The starting design is a 116-residue nanobody that has no reliably predicted way of sitting on its target, the P27-family phage terminase small subunit from Turicibacter. Every structure and binding verdict here comes from computation, and none from experiment.

Target sequence: MEDKLRGRHDKAHHAREELPDEVKNLYEAIAWHLEGAGILSNLDIDLIEMTAYSIYRMRQAREALDKEGLLIKDGEKFVKNPATNIEKDYQKMFWQGCAQLGLSPVSRAKLSK

Starting design: EVQLVESGGGLVQPGRSLTLSCAASGFLFSNSNVGWYRQAPGKQRELVAAILGGRTIYADSVKGRFTISRDNAKNSIYLQMNSLRPEDTALYYCAALDSDILQLYWGQGTQVTVSS

The two are predicted to dock like this:
């Protein structure tokens, strides 16, 4: 009689094997945090995965911006680096995922670093 | 630098017991979610047992046979494995979550082999 109010959560601890290693580590960190807070559910596997991927992609975009700058050359003029939109879009998905999962603002800030 | 070091693996006969230990340096287990994973050859890594938020969880395949425990004074966690079966053969990893930075740390693993 385990956690009937929360439902089953035994499978949600494991990241899918085909994910990139960094995403698997992020998935499992998020899942362990949710279990520690008593809210992990097998119904959230895809949402946890999306949240982990969102921060991974946001970090990739941020890294590109750090290397290339906010503006890039397009012919004779400078335009906004497309990675700015990519970072913003994935940051928004990350926030949405965190909200749906019930992650605290402090945990969310640590993950976005 | 955070390090997790497992010990206690070995070769044992079916039905026997082993105790695995994991000691941490570089942070304190007392504030952390901690656990044991295992990976058999050709299979995916699976959670075996964990202490998460003061609760313990076990994989169905080990319930009633394995017990996870924590000794905060020694900054260590243990896995008592009783009634060992050949299907328990795997590389066993200690894992810990630093909840302040949401970083999951892994040890290098200790081999448990159960065969007659």
């Amino acid at each position: 009689m385990e956690d009937k109010l929360r439902g089953r959560h035994d499978k949600a601890h494991h990241a899918r094997e085909e994910l990139p290693d960094e995403v698997k580590n992020l998935y499992e960190a998020i899942a362990w945090h949710l279990e520690g807070a008593g809210i992990l559910s097998n119904l959230d596997i895809d949402l946890i995965e999306m949240t982990a991927y969102s921060i991974y992609r946001m970090r990739q975009a941020r890294e590109a911006l750090d290397k290339e700058g906010l503006l890039i050359k397009d012919g004779e003029k400078f335009v906004k680096n497309p990675a700015t939109n990519i970072e913003k879009d994935y940051q928004k998905m990350f926030w949405q995922g965190c909200a749906q999962l019930g992650l605290s603002p402090v945990s969310r800030a640590k993950l976005s670093k | 630098e955070v390090q997790l070091v497992e010990s206690g693996g070995g070769l044992v006969q079916p039905g026997r017991s082993l105790t695995l230990s994991c000691a941490a340096s570089g942070f304190l287990f007392s504030n952390s979610n901690v656990g044991w994973y295992r990976q058999a050859p050709g299979k995916q890594r699976e959670l075996v047992a964990a202490i998460l938020g003061g609760r313990t969880i076990y994989a169905d395949s080990v319930k009633g046979r394995f017990t996870i425990s924590r000794d905060n004074a020694k900054n260590s966690i243990y896995l008592q494995m009783n009634s060992l079966r050949p299907e328990d053969t795997a590389l066993y990893y200690c894992a810990a979550l630093d909840s302040d930075i949401l970083q999951l740390y892994w040890g290098q693993g200790t081999q448990v082999t159960v065969s007659s």

Residues are numbered sequentially along each chain, rather than by an antibody scheme. Each variant is made from the template, meaning the best design so far.

## Variant 1: I101R

With I101R in CDR3, predicted binding is stronger than for the starting design. The new arginine holds no consistent contact with the target, so the contacts do not explain the gain. This variant becomes the template.

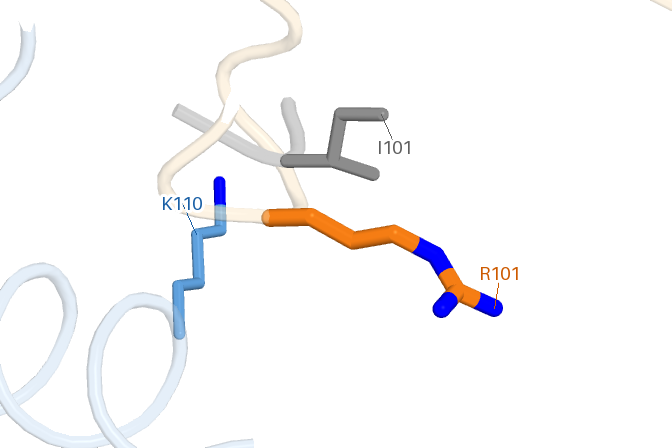
I101R is shown with target Lys110, with the old side chain in gray, the new one in orange and the target in blue. These views use one predicted model apiece and draw its polar contacts as dashes; the discussion ignores those that don't recur across predictions.

## Variant 2: L52R

L52R, in CDR2, is expected to hurt badly. The template's Leu52 rests against target Trp32 and Glu35, whereas the arginine variant has no dependable pose. A nearby glutamate is apparently not enough to make a positive charge welcome, and Leu52 stays.

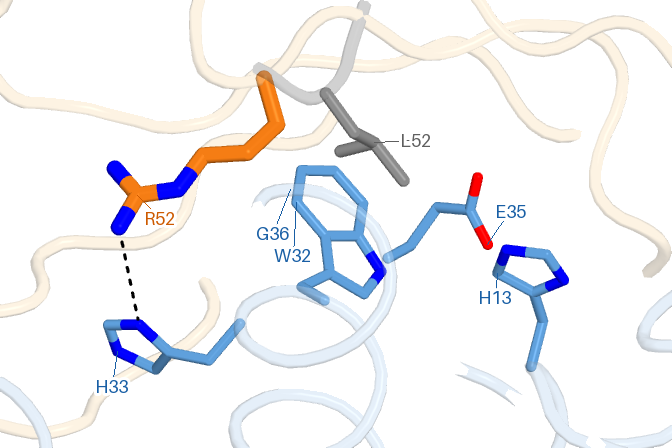
L52R is shown with target His13, Trp32, His33, Glu35 and Gly36.

## Variant 3: N33Y

The CDR1 mutation N33Y is far superior by the score. Asn33 touches only target Trp32, while tyrosine also reaches Gly36, a helical turn away. Glycine leaves an open patch that a broad ring can plausibly cover. Elsewhere, binder Arg55 meets target Gly38, binder Asp100 meets target Lys110, and binder Arg101 gains a backbone hydrogen bond to target His33. The template is now N33Y/I101R.

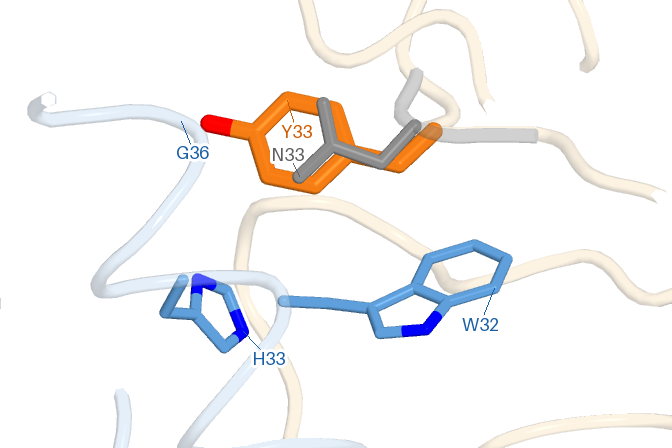
N33Y appears with target Trp32, His33 and Gly36.

## Variant 4: L97R

Predicted binding is weaker with L97R in CDR3. Leucine lies against target Ala29, Trp32 and His33; arginine keeps Ala29 and hydrogen-bonds to His33, but leaves Trp32. Binder Tyr37 gains a hydrogen bond to target Glu28, while the contacts just acquired by binder Asp100 and Arg101 disappear. The new polar bonds seem a poor trade for nonpolar packing, and the template is unchanged.

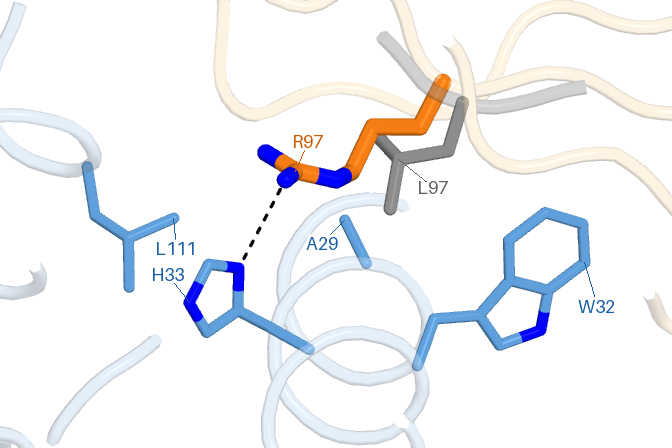
L97R is drawn with target Ala29, Trp32, His33 and Leu111.

## Variant 5: Q103W

Q103W, also in CDR3, is expected to help. Glutamine only grazes target Asn25, while tryptophan spreads over Glu22, Asn25 and Leu26, probably burying more of the helix surface.

Binder Tyr37 gains a hydrogen bond to target Glu28, binder Leu47 meets target Trp32, and binder Leu102 forms a backbone hydrogen bond to target Arg59. In exchange, binder Asp100 loses its packing and salt bridge with target Lys110, and binder Arg101 loses its bond to target His33. The template becomes N33Y/I101R/Q103W.

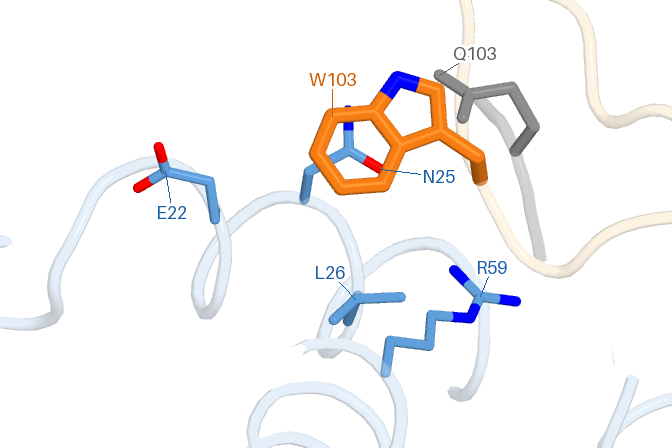
Q103W is shown with target Glu22, Asn25, Leu26 and Arg59.

## Variant 6: L97D

L97D makes predicted binding much weaker. Leucine's contacts with target Ala29, Trp32 and His33 give way to an uncertain placement of the whole binder. Both charges have now fared worse here, suggesting that the site prefers a nonpolar side chain. Leu97 is kept.

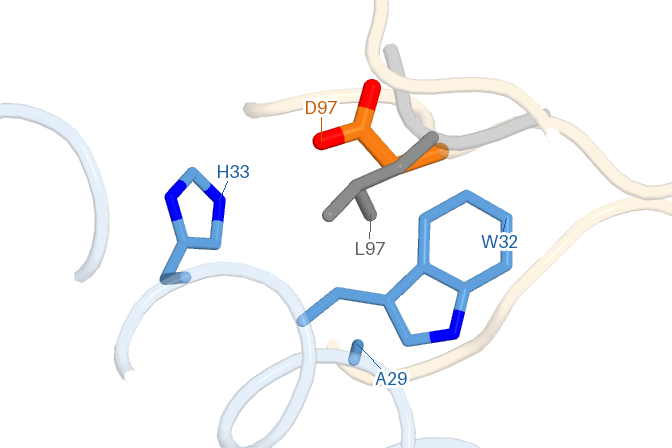
L97D is laid onto the template's pose, with target Ala29, Trp32 and His33.

## Variant 7: V34T

V34T, in CDR1, is inferior by the score and is dropped. Valine and threonine both just brush target Trp32, but binder Tyr37 loses its bond to target Glu28, and binder Arg55 comes off target Gly36 and Gly38. The effect looks indirect, perhaps because a polar group unsettles the support beneath the binding loops.

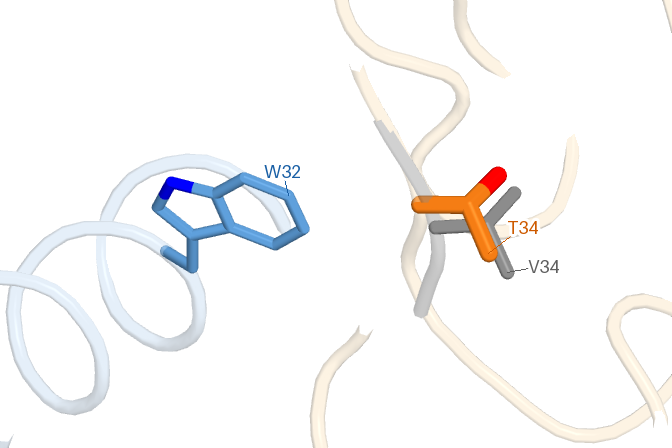
V34T appears with target Trp32.

## Variant 8: L52Y

Predicted binding is far weaker with L52Y. Tyrosine touches the same target residues as leucine: Trp32, Glu35 and Gly36. The differences lie in the binder's framework, where Arg45 gains a backbone hydrogen bond to target His14, Leu47 loses its own along with its Trp32 contact, and Tyr37 releases target Glu28. The larger ring may shift how the nanobody sits. The template stands.

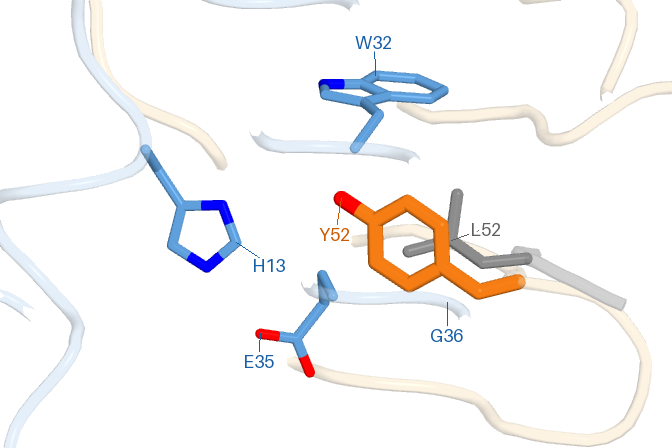
L52Y is drawn with target His13, Trp32, Glu35 and Gly36.

## Variant 9: Y33F

Y33F is expected to hurt severely. Binder Tyr33 covers target Trp32 and Gly36, and removing only its hydroxyl leaves no trustworthy pose. The polar tip therefore seems important, although no hydrogen bond to the target explains why. Tyrosine is retained.

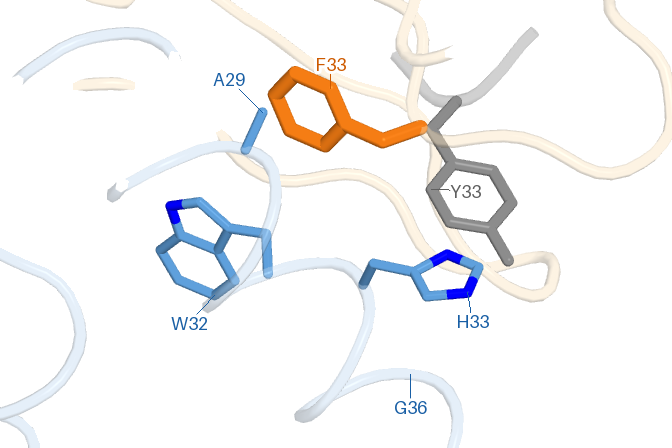
Y33F is shown with target Ala29, Trp32, His33 and Gly36.

## Variant 10: L102W

By the score, the CDR3 mutation L102W is far inferior. Leucine nestles among target Leu26, Ala29, Ile30, Ile55 and Phe94, with a backbone hydrogen bond to Arg59. Tryptophan keeps only Ile30 and moves onto target His33, Leu103, Ser107, Lys110 and Leu111, as if too large for the original hydrophobic pocket. A new hydrogen bond from binder Gln44 to the backbone of target Ala15 does not compensate, and the mutation is discarded.

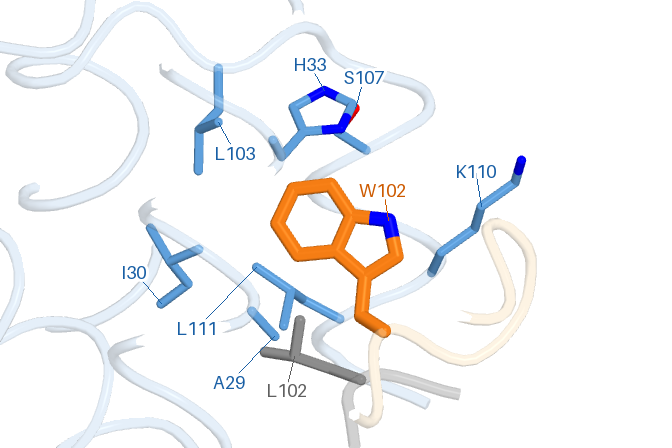
L102W appears with target Ala29, Ile30, His33, Leu103, Ser107, Lys110 and Leu111.

## Variant 11: L102F

L102F gives much weaker predicted binding. Phenylalanine keeps target Ala29 and Ile30 but trades Leu26, Ile55, Phe94 and the Arg59 bond for His33, Ser107 and Leu111. Binder Asp100 regains its salt bridge with target Lys110, while binder Tyr37 loses its bond to target Glu28. Both aromatics drift the same way, so the pocket probably selects for shape as well as hydrophobicity. Leu102 stays.

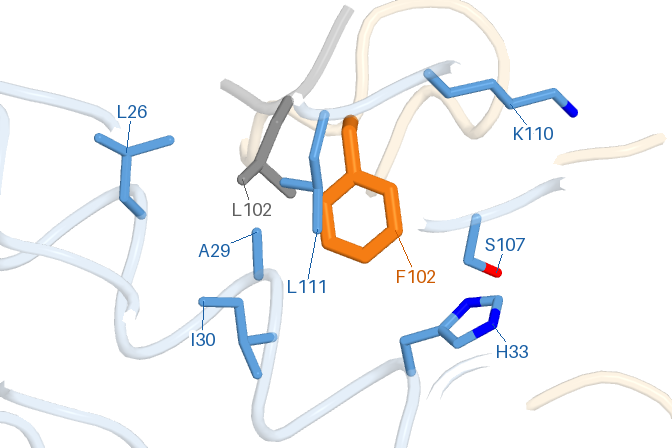
L102F is drawn with target Leu26, Ala29, Ile30, His33, Ser107, Lys110 and Leu111.

## Variant 12: L104S

L104S, in CDR3, is expected to hurt greatly and is set aside. Leucine leans on target Trp32 and makes a backbone hydrogen bond to Asn25. With serine no clear pose emerges, possibly because so small and polar a side chain cannot replace that packing.

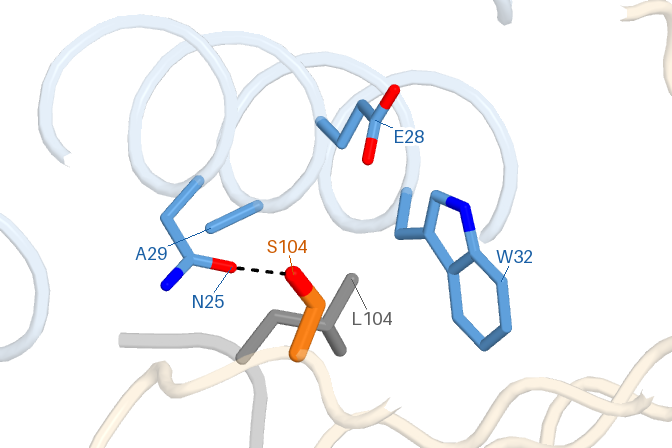
L104S is shown with target Asn25, Glu28, Ala29 and Trp32.

## Variant 13: L104K

With L104K, predicted binding is much weaker. Locally, lysine looks adequate: it keeps the contacts with target Asn25 and Trp32, lies along Glu28 and hydrogen-bonds to that residue's backbone. However, binder Tyr37, Leu47 and Leu52 lose their contacts with target Glu28, Trp32 and Gly36, respectively. Accommodating lysine seems to cost the surrounding interface, and leucine remains.

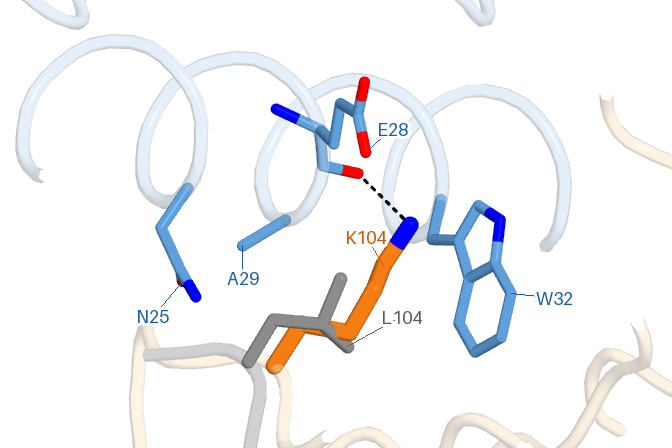
L104K appears with target Asn25, Glu28, Ala29 and Trp32.

## Variant 14: I57N

The CDR2 mutation I57N is far inferior by the score. Isoleucine sits against target Glu35, and the asparagine variant cannot be placed with confidence. Glutamate has a nonpolar stem below its charge, which isoleucine may cover better than a small amide can. Ile57 is kept.

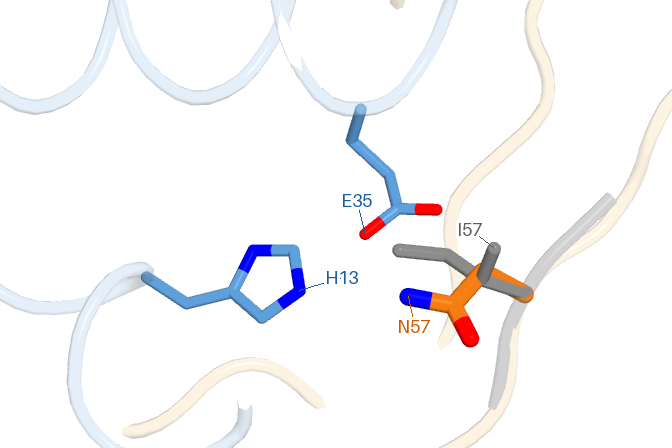
I57N is laid onto the template's pose, with target His13 and Glu35.

## Variant 15: R101A

R101A weakens predicted binding. It removes a positive charge close to target Arg59, allows a backbone hydrogen bond to target His33 and restores the salt bridge from binder Asp100 to target Lys110, all of which look favorable. Yet binder Leu47 comes off target Trp32, and binder Leu102 off target Leu26. Arginine stays, having outscored both isoleucine and alanine, perhaps through an indirect effect on the loop.

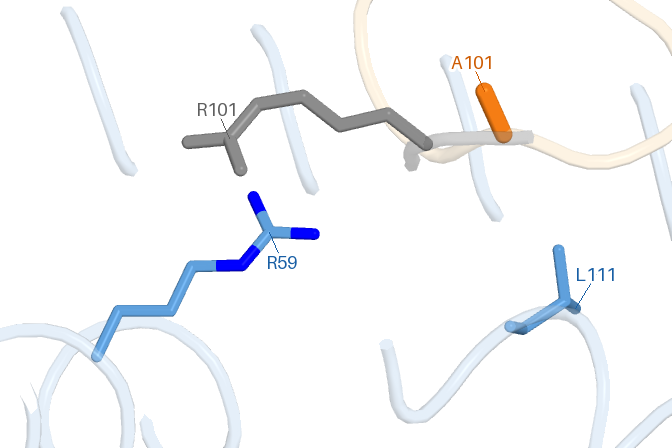
R101A is drawn with target Arg59 and Leu111.

## Variant 16: W103L

W103L is expected to hurt a great deal. Where tryptophan covers target Glu22, Asn25 and Leu26, leucine scarcely reaches Asn25, much like the original glutamine. Binder Leu47 also leaves target Trp32, though the Asp100 salt bridge returns. The position seems to need the breadth of the indole ring, so the template keeps Trp103.

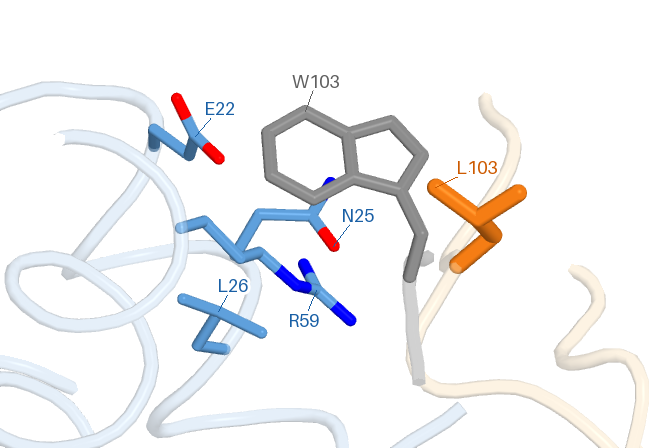
W103L is shown with target Glu22, Asn25, Leu26 and Arg59.

## Variant 17: L104Y

By the score, L104Y is far inferior to the template and is not carried forward. Leucine's contacts with target Asn25 and Trp32 give way to an unresolved pose. Small polar, charged and aromatic replacements all do poorly here, which suggests a need for a medium-sized aliphatic side chain.

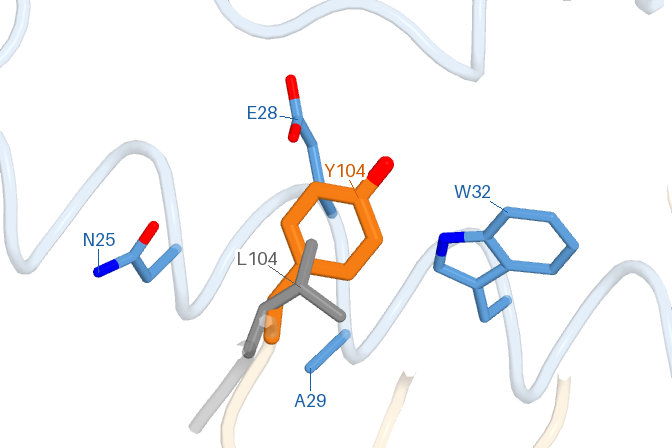
L104Y appears with target Asn25, Glu28, Ala29 and Trp32.

## Variant 18: R55N

Predicted binding is weaker with R55N in CDR2. Despite lying near target Arg6, arginine forms salt bridges with Glu2 and Glu35 and covers Gly36 and Gly38. Asparagine retains only the hydrogen bond to the Glu35 backbone. Binder Asp100 and Arg101 regain their bonds to target Lys110 and His33, but binder Leu47 and Leu52 leave target Trp32 and Gly36, respectively. Both charge and reach probably contribute, and Arg55 stays.

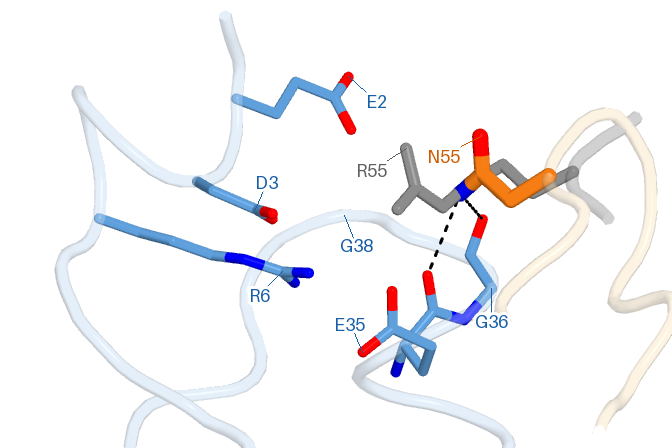
R55N is drawn with target Glu2, Asp3, Arg6, Glu35, Gly36 and Gly38.

## Variant 19: L52R

L52R, now made on the N33Y/I101R/Q103W template, is again expected to hurt badly. This time there is a pose, in which arginine touches target Trp32 and Glu35 but misses Gly36. Binder Tyr37 loses its bond to target Glu28, and binder Leu47 loses target His13 and His14. As with tyrosine, a larger residue here appears to disturb the framework contacts, and the template is unchanged.

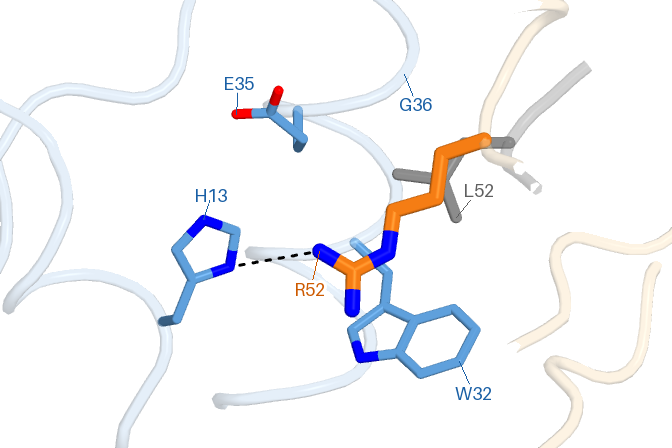
L52R is shown with target His13, Trp32, Glu35 and Gly36.

## Final design

The best design is variant 5, N33Y/I101R/Q103W. Its predicted binding is far stronger than that of the starting design, and its interface is modelled with confidence.

Final sequence: EVQLVESGGGLVQPGRSLTLSCAASGFLFSNSYVGWYRQAPGKQRELVAAILGGRTIYADSVKGRFTISRDNAKNSIYLQMNSLRPEDTALYYCAALDSDRLWLYWGQGTQVTVSS

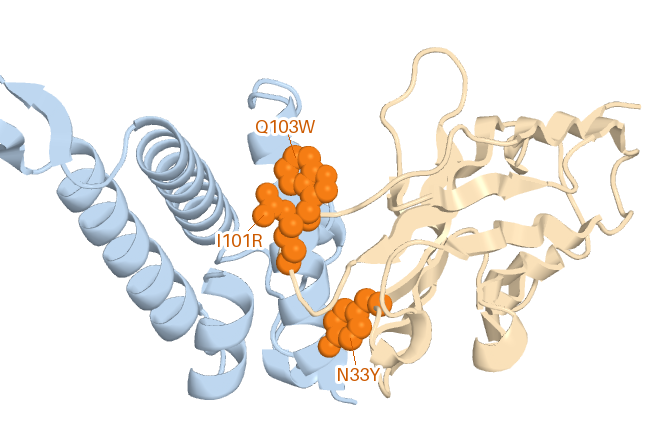
The whole final complex has the target in pale blue and the binder in pale orange, with the side chains changed by N33Y/I101R/Q103W as orange spheres.

## What the target wants

The predictions favor a binder that covers the target's helical surface from Glu22 to Gly36, centered on Trp32. Binder Tyr33, Tyr37, Leu47, Leu52, Ala95, Leu97 and Leu104 all gather around that tryptophan, while Leu102 fills the hydrophobic pocket lined by target Leu26, Ala29, Ile30, Ile55 and Phe94. The framework takes part too, with binder Tyr37, Gln44 and Leu47 hydrogen-bonding to target Glu28, Glu17 and His14, respectively, although these binder positions are never mutated.

On the binder, large rings are favored where they extend coverage of the helix: tyrosine, with its hydroxyl, at 33 and tryptophan at 103. Leucine is preferred to every replacement tried at 52, 97, 102 and 104, as are isoleucine at 57 and valine at 34. Arginine suits 55, where it reaches target Glu2 and Glu35, and also 101, for reasons the contacts leave unclear.

The predictions argue against extra bulk at 52, 102 and 104, charge at 52, 97 and 104, and small polar replacements at 34, 57 and 104. They also discourage giving up packing for an isolated polar bond: the salt bridge from binder Asp100 to target Lys110 returns in several variants of the final design, and each has weaker predicted binding.